Scientist: The target is [ribosomal protein bS18]-alanine N-acetyltransferase from Acetobacter: MTVHVQEASVVYAPLLANIHTQCFGAGAQWDEAAIMALLSSPGVQAGLVMVKDQPAGFIMLRSVVDEAEVLTICILPEYRKRGLAQRLLAWCIQVGQHNGMQNLFLEVSVNNQSARALYEKQGFEKLGLRKKYYEDGSDALVLGRSCQAVSP

The starting nanobody, numbered sequentially along its chain, is: QVQLVESGGGMVQPGGSLRLSCAASGFTFSTWRMSWVRRAPGKGPEWVSYIDFRGSYTDYADSVKGRFTISRDNAKNTLYLQMNSLKPEDTALYYCARGYFSNRSPAGDIWGQGTQVTVSS

A model of the two together, with the target as the first chain:
């Protein structure tokens, strides 16, 4: 099975928006305009994971000075549980390393046990909590890791 | 050029109110997290407040919680700080900063020149 991650430029915004709408509920979706605005911002990069030349998911990060942040990560439902989220996260960490970032941060719903398990396995540590962060009223865990540390 | 310009500072008596504005230009404001940071006389920078790029999440330093309200208008590329129940210890030069992810840090990659707030009898 051929799996690879490629960088997605702003011309991919319609595709990334389509993937995002299949991954998140209506109140949490990013439309094409929002994705274009993000991809046009300094320091924003997206990675698109392909399975046999079919788009399966993407990750987006922003690098600012010495910090990188995962803005979103999503895998299409039919491609889940195949390690693709781990591949996207590994790509994101390598991009952060290449950009000279010291730390990589993210927010994840306290209720998203599978994503939390992935991040903990990849060396992310709990740094805090942001109450009522999501539209459904759920809290976000704030997680971080060094970009320069070797993944376990 | 990326630019942040603060306004709305001034002199006010204890218990008074002020509303600070920060006009942003030269970047896509709606995709950036923003902060207010202040510097009191003889002190280093102190983080005051933080807002995510949609305005749905805010955070405040304990010393201002319940008195200050951060908000943003992405259509006008403007950040605001409503300051109520002002105290003499709020006297400082107030900066808006284009924010890091780290919301309790007085750091940012781009800062304004600041607007002076003076609270005295």
């Amino acid at each position: 099975m051929t799996v690879h991650v490629q960088e997605a430029s702003v011309v991919y915004a319609p595709l990334l928006a389509n993937i995002h709408t299949q991954c998140f509920g209506a109140g949490a979706q990013w439309d094409e305009a929002a994705i274009m605005a993000l991809l046009s911002s300094p320091g924003v990069q997206a990675g698109l994971v392909m399975v046999k030349d079919q788009p399966a998911g993407f990750i987006m990060l922003r690098s600012v000075v010495d910090e990188a942040e995962v803005l979103t990560i999503c895998i299409l439902p039919e491609y889940r549980k195949r390690g693709l989220a781990q591949r996207l996260l590994a790509w994101c960490i390598q991009v952060g390393q290449h950009n000279g970032m010291q730390n990589l941060f993210l927010e994840v719903s306290v209720n998203n046990q599978s994503a939390r398990a992935l991040y903990e396995k990849q060396g992310f540590e709990k740094l805090g909590l942001r109450k009522k962060y999501y539209e459904d009223g759920s809290d976000a865990l704030v997680l971080g890791r060094s970009c320069q540390a070797v993944s376990p | 050029q990326v630019q942040l310009v603060e306004s709305g500072g001034g002199m006010v008596q204890p218990g008074g109110s002020l509303r600070l504005s920060c006009a942003a230009s030269g970047f896509t404001f709606s995709t950036w997290r923003m902060s207010w940071v202040r510097r009191a006389p003889g002190k280093g920078p102190e983080w005051v407040s933080y807002i995510d790029f949609r305005g749905s999440y805010t955070d405040y330093a304990d010393s201002v919680k319940g008195r200050f309200t951060i908000s943003r208008d992405n259509a006008k590329n403007t950040l605001y700080l409503q300051m109520n129940s002002l105290k003499p210890e709020d006297t400082a030069l107030y900066y808006c900063a284009r924010g890091y992810f780290s919301n309790r840090s007085p750091a940012g990659d781009i800062w304004g020149q600041g607007t002076q707030v003076t609270v005295s009898s």

Colleague: All structures and binding effects here are computed, and none has been tested experimentally.

Scientist: What does Y100F+F101V+N103W do in the binder's CDR3?

Colleague: Predicted binding is greatly reduced. Originally, binder Tyr100 rests against target Val64, Val65 and Glu67, Phe101 against Glu69, Phe105, Glu107 and Val142, and Asn103 hydrogen-bonds to Arg130. The mutant cannot be placed reliably, so the loss cannot be traced to one mutation.

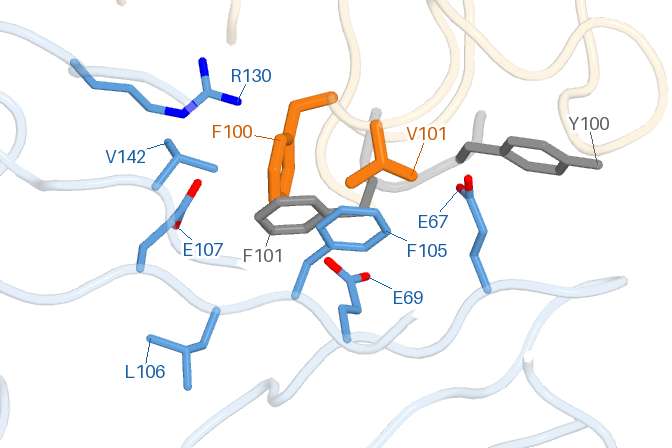
F101V and Y100F near target Glu67, Phe105 and Val142, with old side chains gray, new ones orange and target residues blue. Only one of the repeated predictions is pictured each time, with dashes for its possible hydrogen bonds; a bond that most other predictions lack is treated as absent in the text.

Scientist: And R33F+Y100F?

Colleague: It is predicted to bind more weakly. Binder Arg33, in CDR1, forms salt bridges with target Glu69 and Glu107, which phenylalanine cannot do. That is a plausible cause, though the mutant's pose is uncertain and Y100F may contribute.

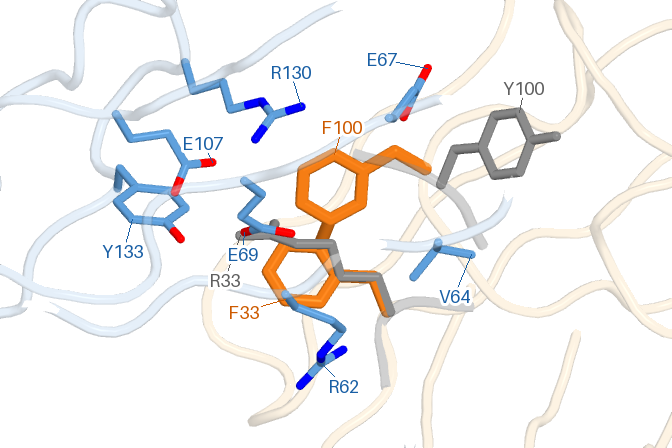
R33F+Y100F laid onto the earlier design's pose, near target Glu67, Glu69 and Glu107.

Scientist: What about T31L in CDR1?

Colleague: Predicted binding is essentially unchanged. Leucine keeps threonine's packing against target Leu38 and its backbone hydrogen bond to Arg62. It also reaches target Ala34, without evident benefit, so the starting design stays.

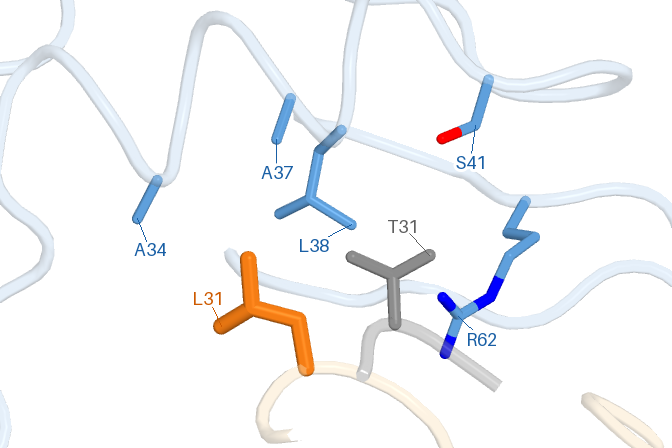
T31L beside target Ala34, Leu38 and Arg62.

Scientist: How does A107K in CDR3 fare?

Colleague: It is predicted to bind more tightly and becomes the best design so far. Alanine makes no consistent contact, whereas lysine grazes Asp66 in a target loop. Attraction between opposite charges may explain the gain.

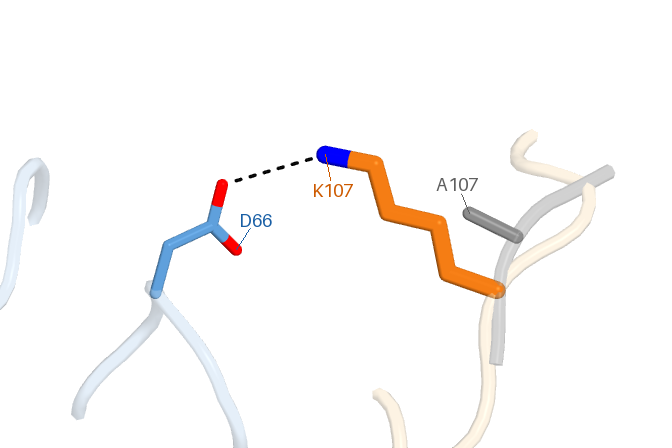
A107K beside target Asp66.

Scientist: What happens on adding Y57W+R98L?

Colleague: The pair is predicted to be strongly deleterious. Binder Tyr57, in CDR2, lies against target Arg130 and Tyr133, while Arg98 in CDR3 only brushes target Pro42. With no dependable pose for the mutant, the contacts leave the loss unexplained.

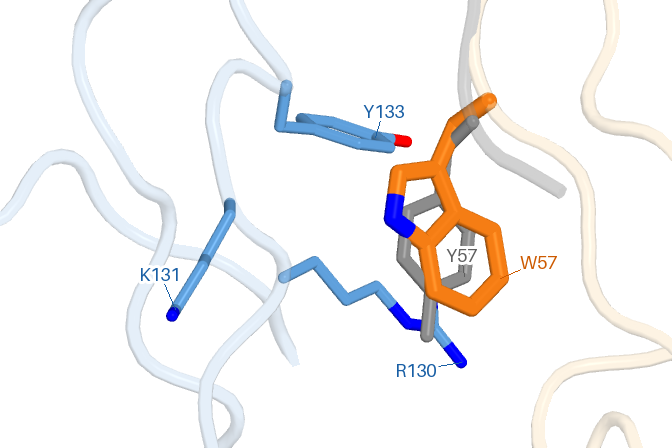
Y57W near target Arg130, Lys131 and Tyr133.

Scientist: And W32S+Y100F?

Colleague: Predicted binding is reduced. Trp32 in CDR1 packs against target Arg62 and Val64, whereas the small serine hardly reaches Arg62. Binder Phe100 retains tyrosine's packing but lacks the hydrogen bond to target Asp66 seen in the best design so far. Binder Phe101 also loses its backbone hydrogen bond to Glu67. Either mutation could be responsible.

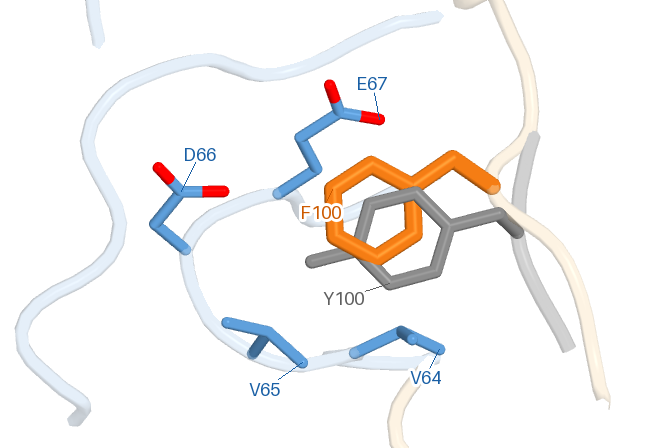
Y100F beside target Val64, Val65, Asp66 and Glu67.

Scientist: What does T31L+Y57W give?

Colleague: Predicted binding is improved, and both mutations join A107K. Binder Leu31 again adds target Ala34, Trp57 keeps tyrosine's partners, Arg130 and Tyr133, and binder Tyr100 gains a hydrogen bond to Glu67. T31L's earlier neutrality hints that the broader tryptophan ring helps, although no mutant isolates it. The result also casts suspicion on R98L in Y57W+R98L.

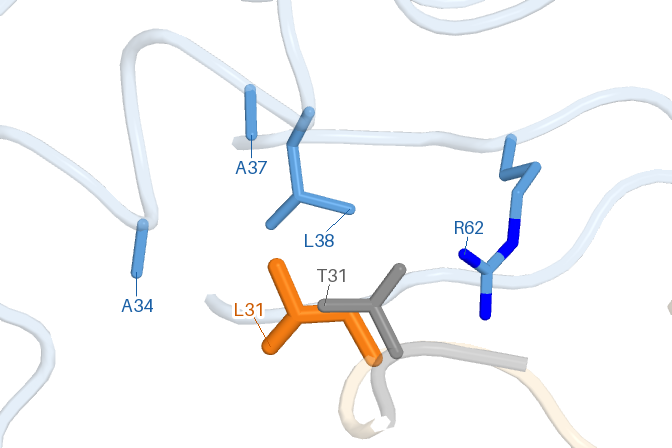
T31L near target Ala34, Ala37, Leu38 and Arg62.

Scientist: How about Y50W+W57Y+K107L?

Colleague: This mutant is predicted to bind much more weakly. In the best design so far, binder Lys107 forms a salt bridge with target Asp66, while leucine merely skims Val65 and Asp66. Both CDR2 positions keep their partners, Arg130 for position 50 and Arg130 and Tyr133 for 57. The lost charge pair probably matters, but the ring sizes may too.

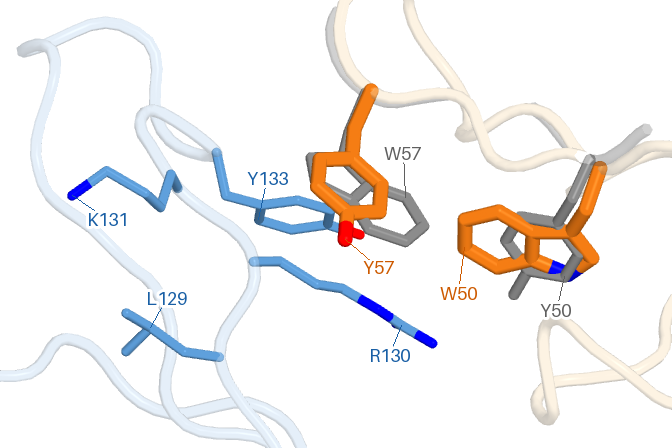
W57Y and Y50W near target Arg130 and Tyr133.

Scientist: What is the effect of R33Y+D52N?

Colleague: Predicted binding is sharply reduced. Beforehand, binder Arg33 pairs with target Glu69 and Glu107 and hydrogen-bonds to Tyr133, which Asp52 in CDR2 also contacts. The mutant's placement is unresolved, but tyrosine, like phenylalanine, cannot supply the positive charge those glutamates appear to favor.

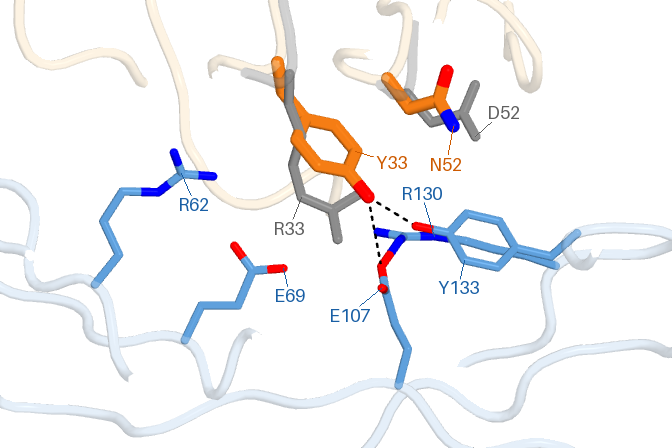
R33Y+D52N near target Glu69, Glu107 and Tyr133.

Scientist: And D52S+Y100H?

Colleague: It is predicted to be highly deleterious. Binder Ser52 has only a marginal contact with target Tyr133, where aspartate packs. Binder His100 lies against Val64 and Glu67 but loses tyrosine's hydrogen bonds to target Asp66 and Glu67. A new salt bridge between binder Arg54 and target Glu135 apparently fails to compensate.

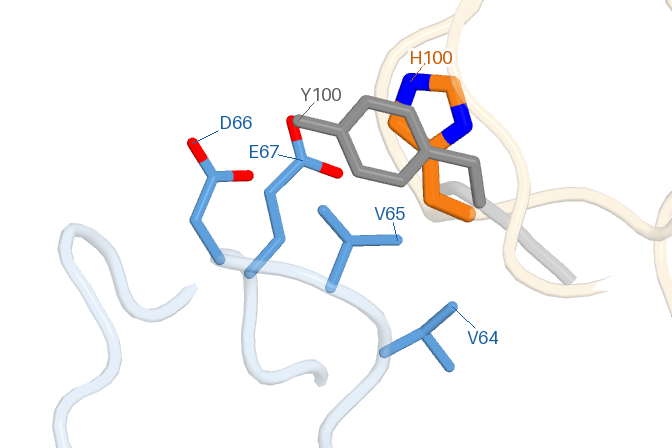
Y100H beside target Val64, Asp66 and Glu67.

Scientist: What about R33N+F53L+R98E?

Colleague: Much weaker binding is predicted, with no trustworthy pose. Binder Phe53 and Arg98 only lightly touch target Tyr133 and Val64, respectively, whereas Arg33 holds the glutamate pair. Removing two positive charges and adding a negative one probably suits this acidic patch poorly.

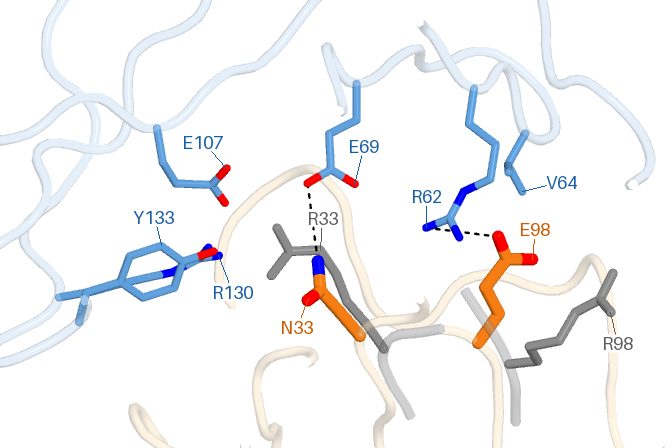
R33N and R98E near target Val64, Glu69 and Glu107.

Scientist: How does W32M+R98S+G108F compare?

Colleague: Predicted binding is greatly reduced. Binder Met32 keeps tryptophan's contact with target Arg62 but loses Ser41, Ser98 makes no lasting contact, and Phe108, like glycine, just brushes Val65. Hydrogen bonds also vanish from binder Leu31, Arg33 and Phe101 to target Arg62, Tyr133 and Glu67, respectively, suggesting that both loops sit less snugly.

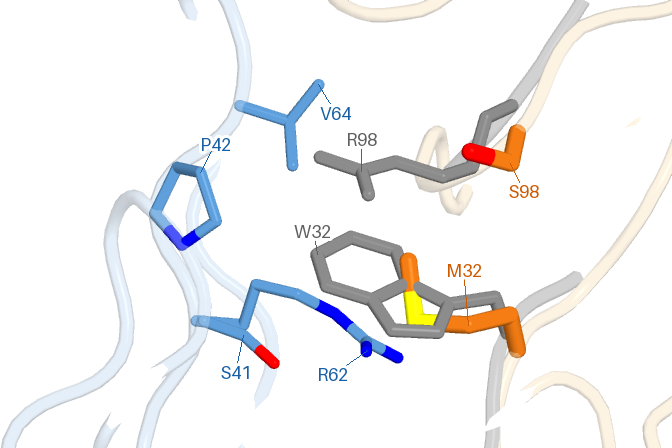
W32M and R98S near target Ser41, Pro42, Arg62 and Val64.

Scientist: And F53R+Y100R+G108A?

Colleague: The combination is predicted to be beneficial and is carried forward. In CDR2, Arg53 trades a faint contact with target Tyr133 for a salt bridge to Glu69, despite the target's positive Arg62 nearby. Binder Arg100 preserves packing against Val65 and Glu67 and replaces tyrosine's hydrogen bonds with salt bridges to Asp66 and Glu67. Binder Ala108 still only grazes Val65. Better charge matching is the likely reason, though the contributions cannot be separated.

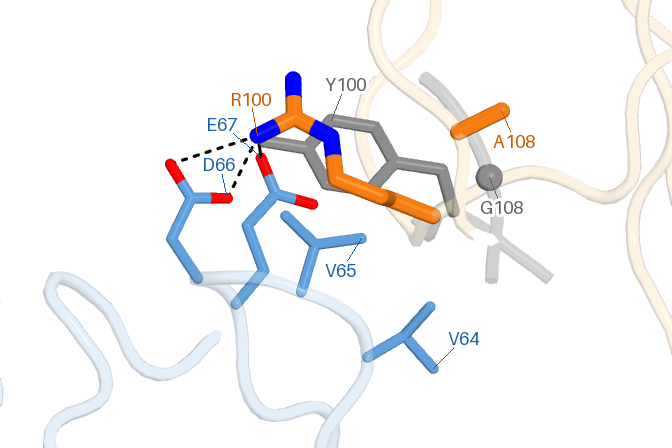
Y100R and G108A beside target Val65, Asp66 and Glu67.

Scientist: What does N103R do in CDR3?

Colleague: It is predicted to bind far more weakly. Asparagine's hydrogen bond to target Arg130 gives way to two neighboring positive charges. Binder Phe101 also loses its packing and backbone hydrogen bond with Arg130, so repulsion or crowding may disturb the loop.

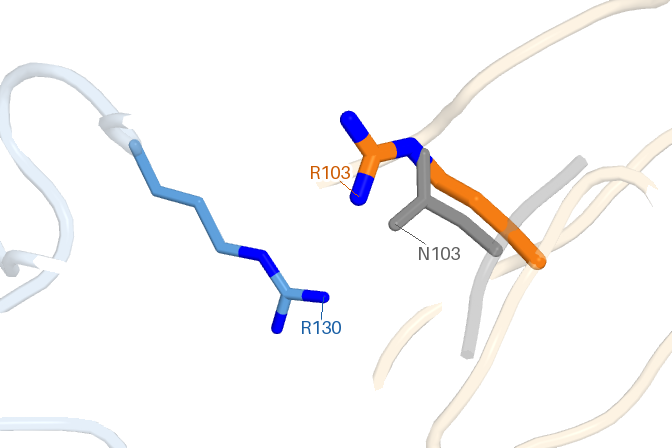
N103R beside target Arg130.

Scientist: And Y50F in CDR2?

Colleague: Predicted binding is reduced. Either ring makes only glancing contact with target Arg130, and binder Trp57 even gains a hydrogen bond to the backbone of target Lys131. These contacts do not explain why removing the hydroxyl hurts.

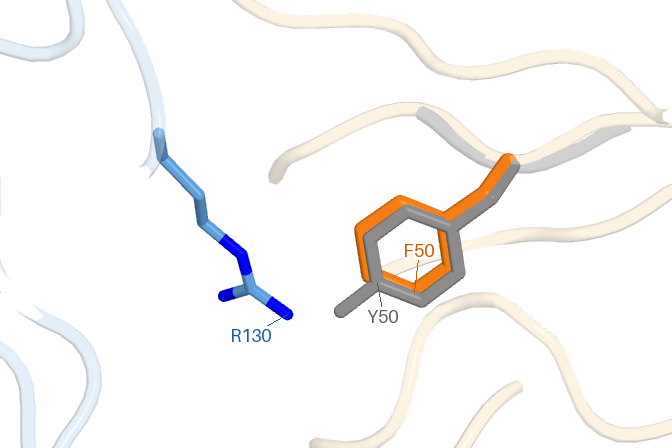
Y50F beside target Arg130.

Scientist: Which design is best overall?

Colleague: The one carrying T31L+F53R+Y57W+Y100R+A107K+G108A. It has a confidently modeled interface and is predicted to bind much more tightly than the start. Its sequence is: QVQLVESGGGMVQPGGSLRLSCAASGFTFSLWRMSWVRRAPGKGPEWVSYIDRRGSWTDYADSVKGRFTISRDNAKNTLYLQMNSLKPEDTALYYCARGRFSNRSPKADIWGQGTQVTVSS

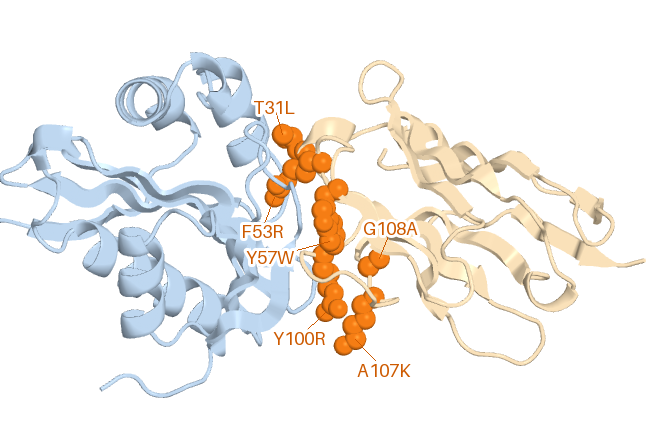
The final complex, with the target pale blue, the binder pale orange and side chains that differ from the start as orange spheres.

Scientist: What does this target want from a binder?

Colleague: The predictions favor positive side chains facing its acidic residues: binder Arg33 at target Glu69 and Glu107, Arg53 at Glu69, Arg100 at Asp66 and Glu67, and Lys107 at Asp66. They also favor large aromatics for packing, with binder Trp32 on target Arg62 and Val64, Trp57 on Arg130 and Tyr133, and Phe101 on Phe105 and Val142. Small polar binder residues supply hydrogen bonds, Ser102 to target Glu67 and Asn103 to Arg130, while position 31 accepts threonine or leucine.

They disfavor arginine at binder position 103, beside target Arg130, and removal of the hydroxyl from binder Tyr50. Replacing binder Arg33 or Arg98, or shrinking Trp32 or Phe101, also looks unfavorable, although that evidence comes only from combined mutations.